Binding a Cupin Domain: Side Chains at a Minibinder Interface

The surface covered by the binder, on a bacterial cupin domain-containing protein, spanned strands and neighbouring loops, and mixed many charged side chains with a small patch of proline and aromatic rings. The binder was a helical miniprotein of 94 residues.

Target sequence: MKKNANLYDPSSASLSEEVTETLYVDEWVRIERIISTGQASPEGFWYDQKENEWVCVLEGQGAIQWEDGSTKVLDRGEWVLIPAHVRHRVLSTSATPPCIWLAFFWKC

Starting binder sequence: QTDLAWYARQVRRGLQRFQHSISPALRATIERALASPSRAAEYAPEAEREFRRLQESGRIDPFELEQFRQIFRQFLRLAEEDAARRRALGLPLQ

This is the structural model for those sequences.
């Protein structure tokens, strides 16, 4: 029996690893929930994606760093829009509580 | 939280994201590398050939495919470094 979908329910997530779940995808948009427990991008790693990304922190705290060195710390309810091809990395994520991200990706 | 574990997860995300387009040969090669990181470098030549074939096929956007290829290369480099470290310390290989 299926339960109602709840973004705050990490019932299948392992606390030892970052888990990415695709909630929806079609030719226009991809929606993901990511649950991080302290994971961050390794030194030298940069995301450079063809999609625009809107990402919100639903729980915990996540920090994003841009290539120019600027950072943004996102607490619960805060969000950022990352345009296509703008390089960024995950600087930090909270482990307790886990950082729950909700991300929307769409093409230019 | 190791860099090797991070890149292994990124490789698995790429396999999932491109699951409908990635060639069976490339998938099998990458899965073998993930299953035995200490031996992963053995698969590098085959993986590079399969990445090239996939790029030439046009089945995946070239920019995204190149990023996936680079993620896999970093995984291989880190796996080789980890195996070397374990060997130097007398630790079991993965």
């Amino acid at each position: 029996m299926k339960k109602n979908a709840n973004l705050y329910d990490p019932s299948s997530a392992s606390l030892s690893e970052e888990v990415t779940e695709t909630l929806y995808v079609d030719e226009w948009v991809r929606i993901e929930r990511i649950i991080s427990t302290g994971q961050a991008s390794p030194e030298g790693f940069w995301y450079d994606q063809k999609e625009n990304e809107w990402v919100c922190v639903l729980e915990g705290q996540g920090a994003i760093q841009w290539e120019d060195g600027s950072t943004k710390v996102l607490d619960r309810g805060e969000w950022v829009l990352i345009p296509a091809h703008v390089r960024h990395r995950v600087l930090s994520t909270s482990a307790t509580p886990p950082c729950i991200w909700l991300a929307f990706f769409w093409k230019c | 939280q190791t860099d090797l574990a991070w890149y292994a997860r990124q490789v698995r995300r790429g396999l999932q994201r491109f699951q409908h387009s990635i060639s069976p040969a490339l998938r099998a090669t990458i899965e073998r590398a993930l299953a035995s990181p200490s031996r992963a470098a053995e698969y590098a030549p085959e993986a590079e050939r399969e990445f090239r074939r996939l790029q030439e096929s046009g089945r995946i956007d070239p920019f995204e495919l190149e990023q996936f290829r680079q993620i896999f290369r970093q995984f291989l480099r880190l796996a080789e470094e980890d195996a070397a470290r374990r060997r130097a310390l007398g630790l079991p290989l993965q």

All structures and binding effects here were computed, so experiments might show something different.

At the start, helix 1 of the binder laid W6 and Y7 against target P42 and F45, respectively, while its R13 and R17 formed salt bridges with target E32 and E51. Helix 4 met the target around D48, K50 and H85. Each round made one change to the current lead, the best design up to that point.

1. Our model suggested that R to L at position 9 did not affect recognition of the target. On helix 1, leucine rested against target E18 as arginine had, so the positive charge seemed dispensable. The starting design remained the current lead.

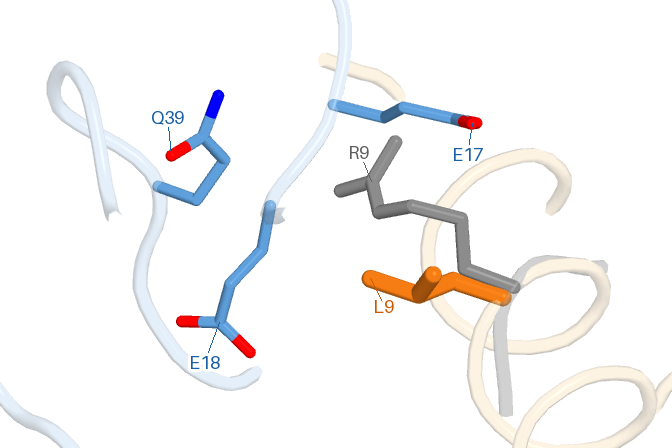
R to L at position 9, with the old side chain in gray, the new one in orange, and target E17, E18 and Q39 in blue. In every panel, a dashed line is a polar contact in that particular model; the text follows the consensus of the predictions, so the two can differ.

2. The predicted outcome of F to N at position 63 was a large loss of binding. The phenylalanine, on helix 4, had lain against target D48 and H85. With the smaller, polar asparagine, the binder could not be placed reliably, leaving no new contacts to interpret. The change was dropped.

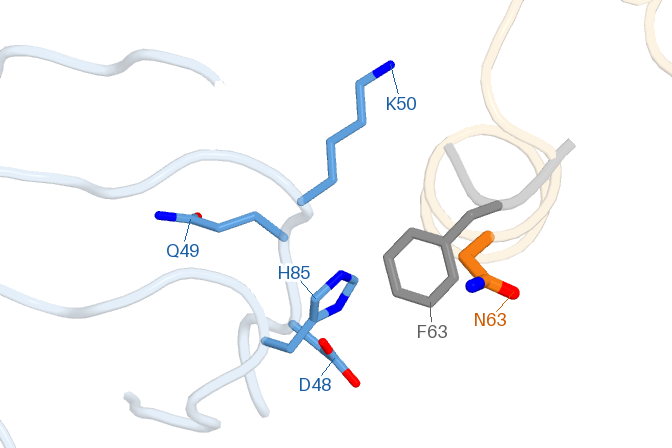
F to N at position 63, with target D48, Q49, K50 and H85.

3. According to the structural model, Q to K at position 67 sharply decreased binding. This helix 4 glutamine had hydrogen-bonded to the backbone of target D48, and a longer, charged lysine may have fitted that spot poorly. The variant's position on the target was too uncertain to confirm this, and glutamine stayed.

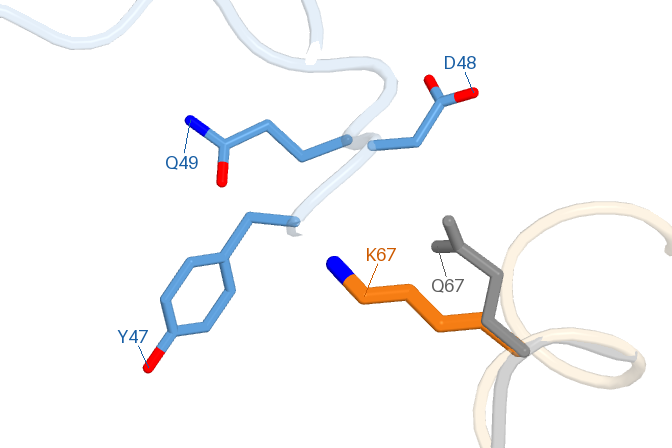
Q to K at position 67, with the variant laid onto the earlier design's pose beside target Y47, D48 and Q49.

4. In the modelled complex, I to F at position 71 was an affinity-enhancing change. Isoleucine had made no consistent contact from helix 4, whereas phenylalanine reached target F45. Binder F63 also gained contact with target K50, while binder Y7 and E64 stopped resting against F45 and K50, respectively. The meeting of two aromatic rings probably outweighed those losses, and this variant became the current lead.

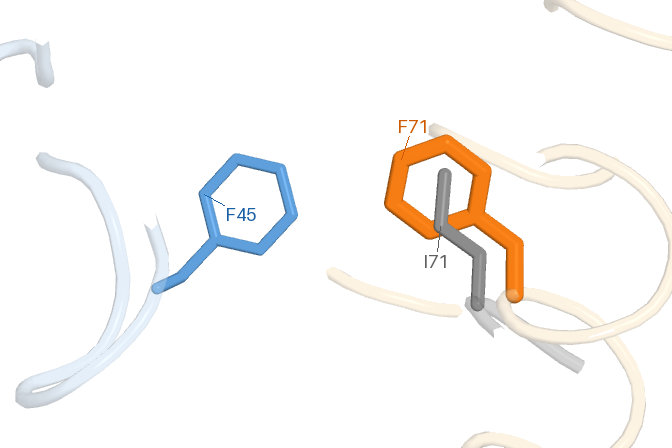
I to F at position 71, with target F45.

5. After R to K at position 9, the predicted affinity was about the same. Lysine added a salt bridge with target E18 and hydrogen bonds to its backbone and to T20. Elsewhere, binder W6 eased away from target S41 and binder R17 from target R30, perhaps offsetting the gains. The change was not kept.

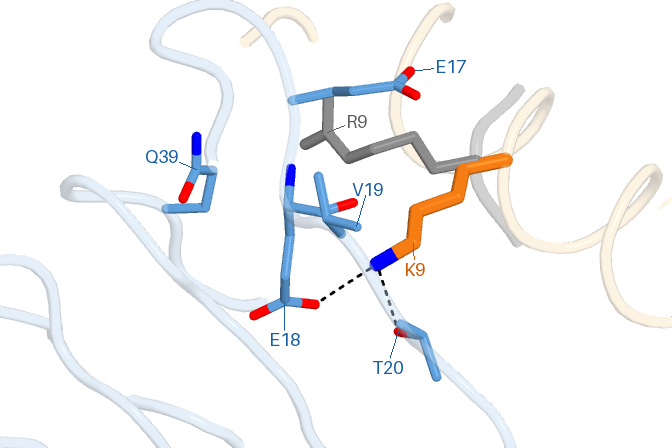
R to K at position 9, with target E17, E18, V19, T20 and Q39.

6. Our model suggested that Q to L at position 1 strongly hindered recognition of the target. Glutamine, in the binder's N-terminal loop, had sat against target Q39, but leucine only grazed S16 and Q39. This polar spot probably suited an amide better than a hydrocarbon, and glutamine was retained.

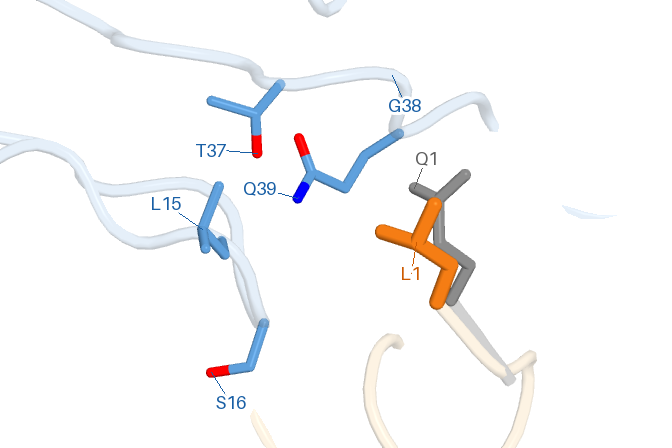
Q to L at position 1, with target L15, S16, T37, G38 and Q39.

7. The computed outcome of W to F at position 6 was a gain in binding. In the current lead, tryptophan had touched target S41, P42, F45 and Y47. Phenylalanine kept only P42 and F45, and binder Y7 shifted from P42 to F45. The smaller ring may have fitted the patch more comfortably despite covering less of it. The change joined F71 in the current lead.

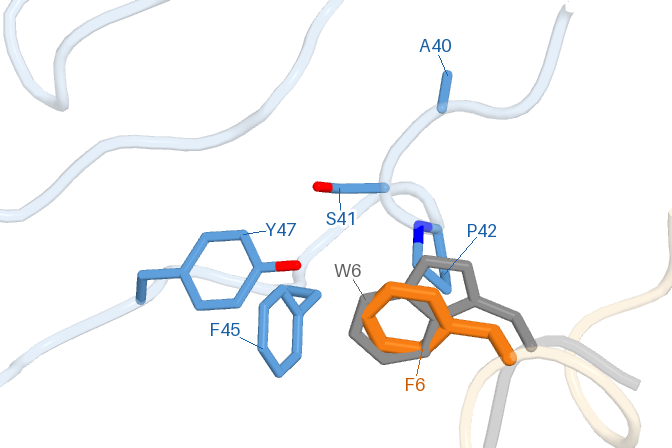
W to F at position 6, with target A40, S41, P42, F45 and Y47.

8. According to the structural model, F to S at position 63 left binding essentially unaffected. The ring had lain against target D48, K50 and H85, while serine merely brushed K50. New contacts on helix 1 may have compensated: binder R13 settled against target E32, though also near the like-charged R30, and binder Q16 hydrogen-bonded to the target's T20 backbone. The current lead kept F63.

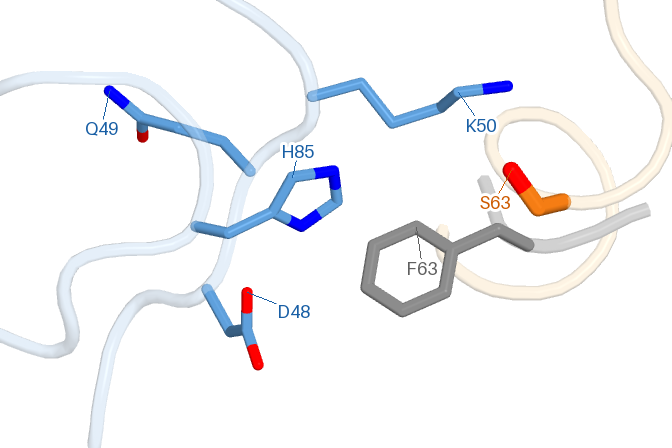
F to S at position 63, with target D48, Q49, K50 and H85.

9. In the modelled complex, Q to M at position 10 was an affinity-neutral change. Methionine, on helix 1, made fuller contact with target Y47, which glutamine had scarcely reached, but binder E64 lost a salt bridge with target K107. The two effects may have cancelled, and the change was set aside.

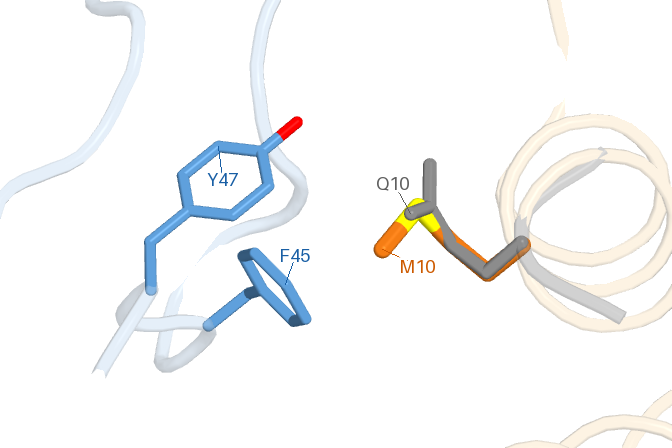
Q to M at position 10, with target F45 and Y47.

10. After R to E at position 9, the expected affinity was much the same. Glutamate kept the contact with target E18, added V19 and hydrogen-bonded to T20, while binder R13 and Q16 came against target E32 and T22. Like charges also drew close, the glutamate to target E17 and binder R13 to target R30, possibly erasing any benefit. The current lead was unchanged.

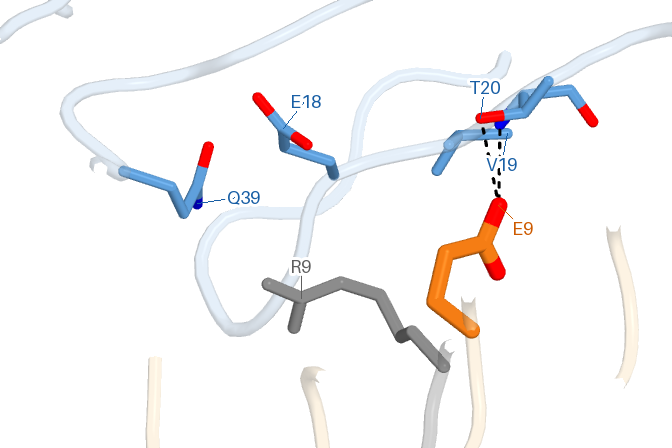
R to E at position 9, with target E18, V19, T20 and Q39.

11. Our model suggested that R to E at position 17 severely hindered recognition of the target. Arginine had rested against target R30 and formed a salt bridge with E51. Glutamate lost both and put a negative charge beside E51, making repulsion a likely cause. Binder F63 also parted from target K50, and binder E64 lost its bridge to K107. The change was rejected.

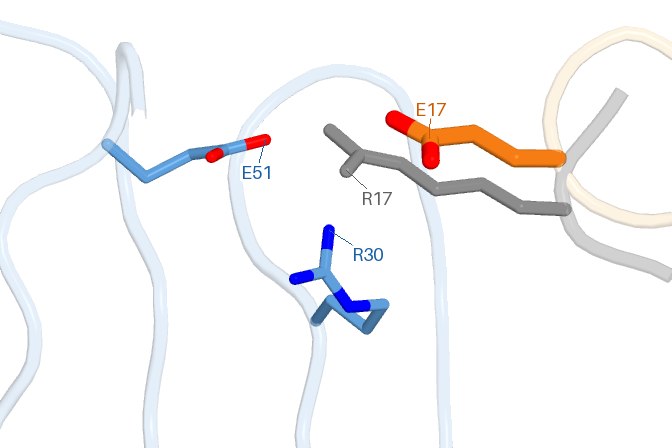
R to E at position 17, with target R30 and E51.

12. The predicted outcome of F to H at position 63 was a large loss of binding. Histidine gave up the contacts with target D48 and H85 and only skimmed K50. Serine had lost as much without penalty, so these contacts alone did not explain why histidine and asparagine fared so poorly. Phenylalanine stayed.

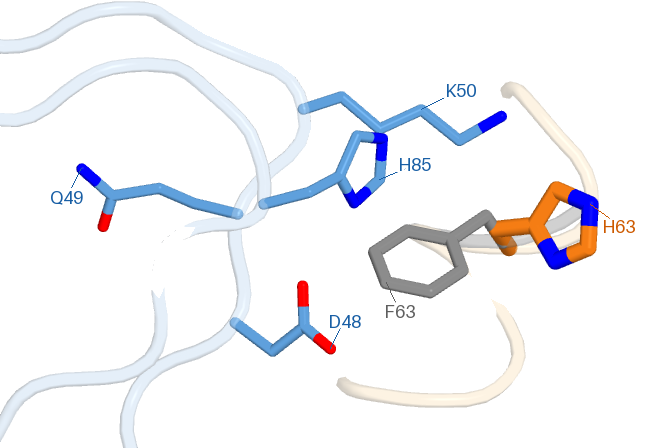
F to H at position 63, with target D48, Q49, K50 and H85.

13. According to the structural model, R to Y at position 17 left binding about where it was. Tyrosine lay against target R30 and E51, giving up the salt bridge with E51 but also removing a positive charge from beside R30. Taken with round 11, this implied that the site tolerated a large neutral residue far better than an acid. The current lead kept arginine.

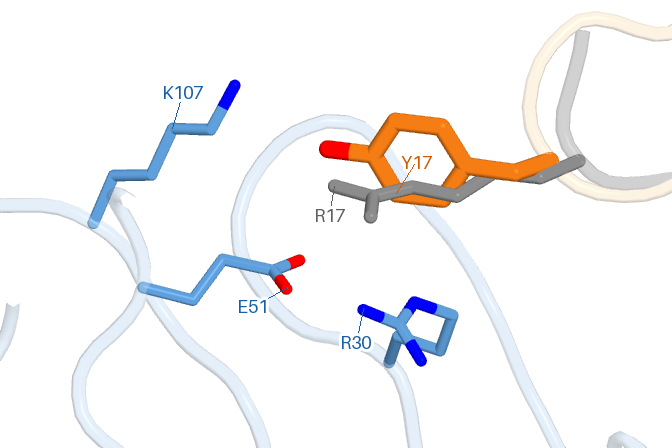
R to Y at position 17, with target R30, E51 and K107.

14. In the modelled complex, R to S at position 9 was an affinity-enhancing change. Where arginine had leaned on target E18, serine touched E17 and hydrogen-bonded to the E18 backbone. Binder Q1 also bonded to that backbone, binder Q10 gained a hydrogen bond to target Y47, and binder R12 formed a salt bridge with E17, although binder Y7 left F45. Lysine had bonded to the same backbone without benefit, so serine's small size may have mattered by letting its neighbours engage. This variant became the current lead.

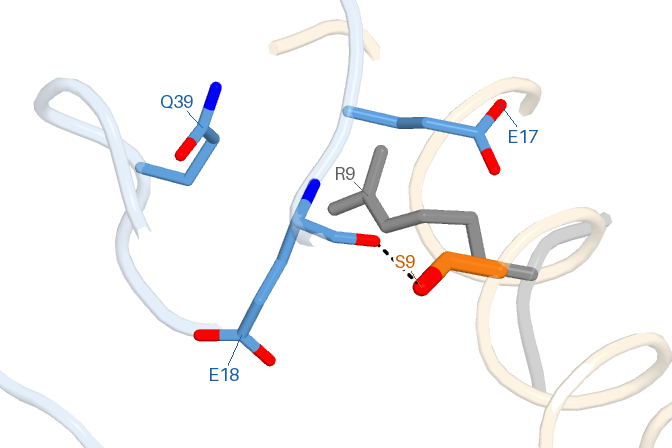
R to S at position 9, with target E17, E18 and Q39.

15. After Q to W at position 10, the predicted affinity was far lower. Glutamine had been hydrogen-bonded to target Y47, and the variant gave no trustworthy arrangement of the complex. Since flexible methionine had been tolerated in an earlier lead, the rigid bulk of tryptophan was a plausible cause. The change was dropped.

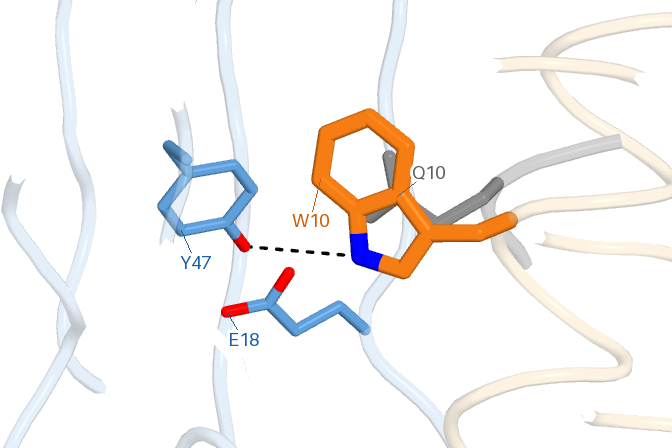
Q to W at position 10, with target E18 and Y47.

16. Our model suggested that E to W at position 64 greatly hindered recognition of the target. On helix 4, glutamate had formed a salt bridge with target K107 despite lying near E51. Tryptophan instead spread over target Q49, K50 and E51, while binder Q16, Q19 and D61 no longer rested on target T22, V25 and K50, respectively. The large ring may have shifted the binder, and it was not kept.

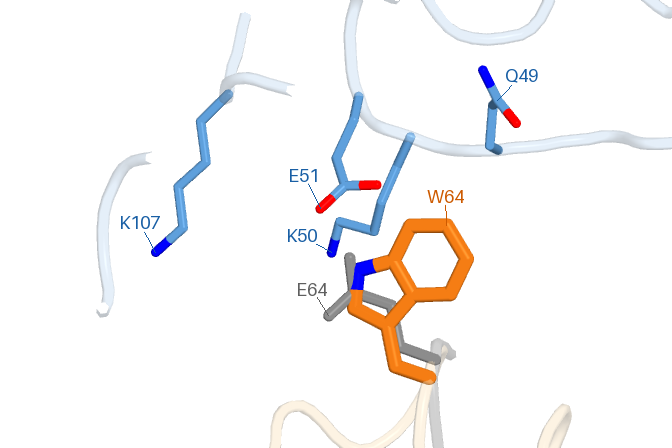
E to W at position 64, with target Q49, K50, E51 and K107.

17. The computed outcome of E to L at position 64 was a loss of binding, though smaller than with tryptophan. Leucine touched target K50 and binder F6 gained contact with target Y47, but the bridge to K107 was gone. Both replacements suggested that this lysine-flanked spot preferred an acid, although round 9 had lost the same bridge at no net cost. Glutamate stayed.

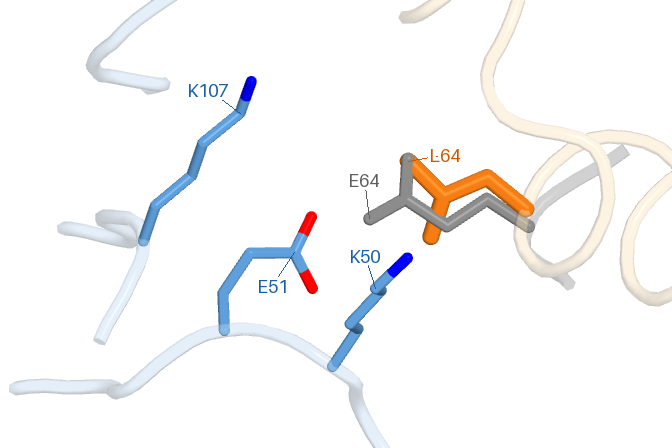
E to L at position 64, with target K50, E51 and K107.

The best design overall came from round 14 and combined I to F at position 71, W to F at position 6 and R to S at position 9. It was predicted to bind far better than the start, with a confidently modelled interface.

Final binder sequence: QTDLAFYASQVRRGLQRFQHSISPALRATIERALASPSRAAEYAPEAEREFRRLQESGRIDPFELEQFRQFFRQFLRLAEEDAARRRALGLPLQ

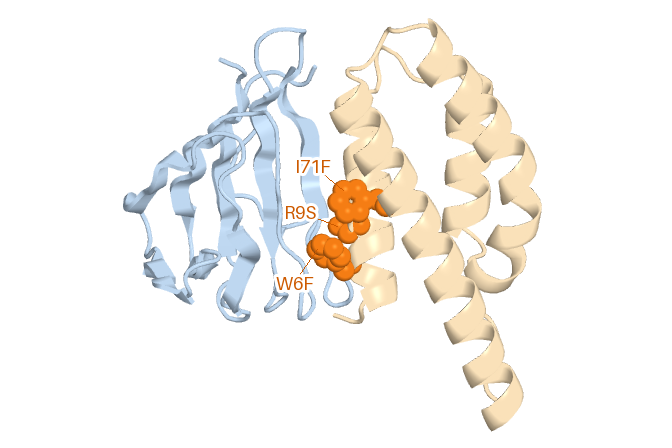
The whole final complex, with the target in pale blue, the binder in pale orange and the side chains that differ from the start as orange spheres.

For this target, the predictions favored phenylalanines at binder positions 6 and 71 to cover the patch formed by target P42 and F45. Around it, they favored a small serine at position 9 and glutamines at positions 1, 10 and 67, hydrogen-bonding to the target's backbone or to Y47. Binder R12, R13, R17, D61 and E64 paired with target E17, E32, E51, K50 and K107, respectively, though only positions 17 and 64 were varied, and tyrosine served about as well at 17. Position 63 accepted phenylalanine or serine, but not asparagine or histidine. The predictions also argued against an acid at position 17, lysine at 67, leucine at 1 or 64, and bulky tryptophan at 10 or 64.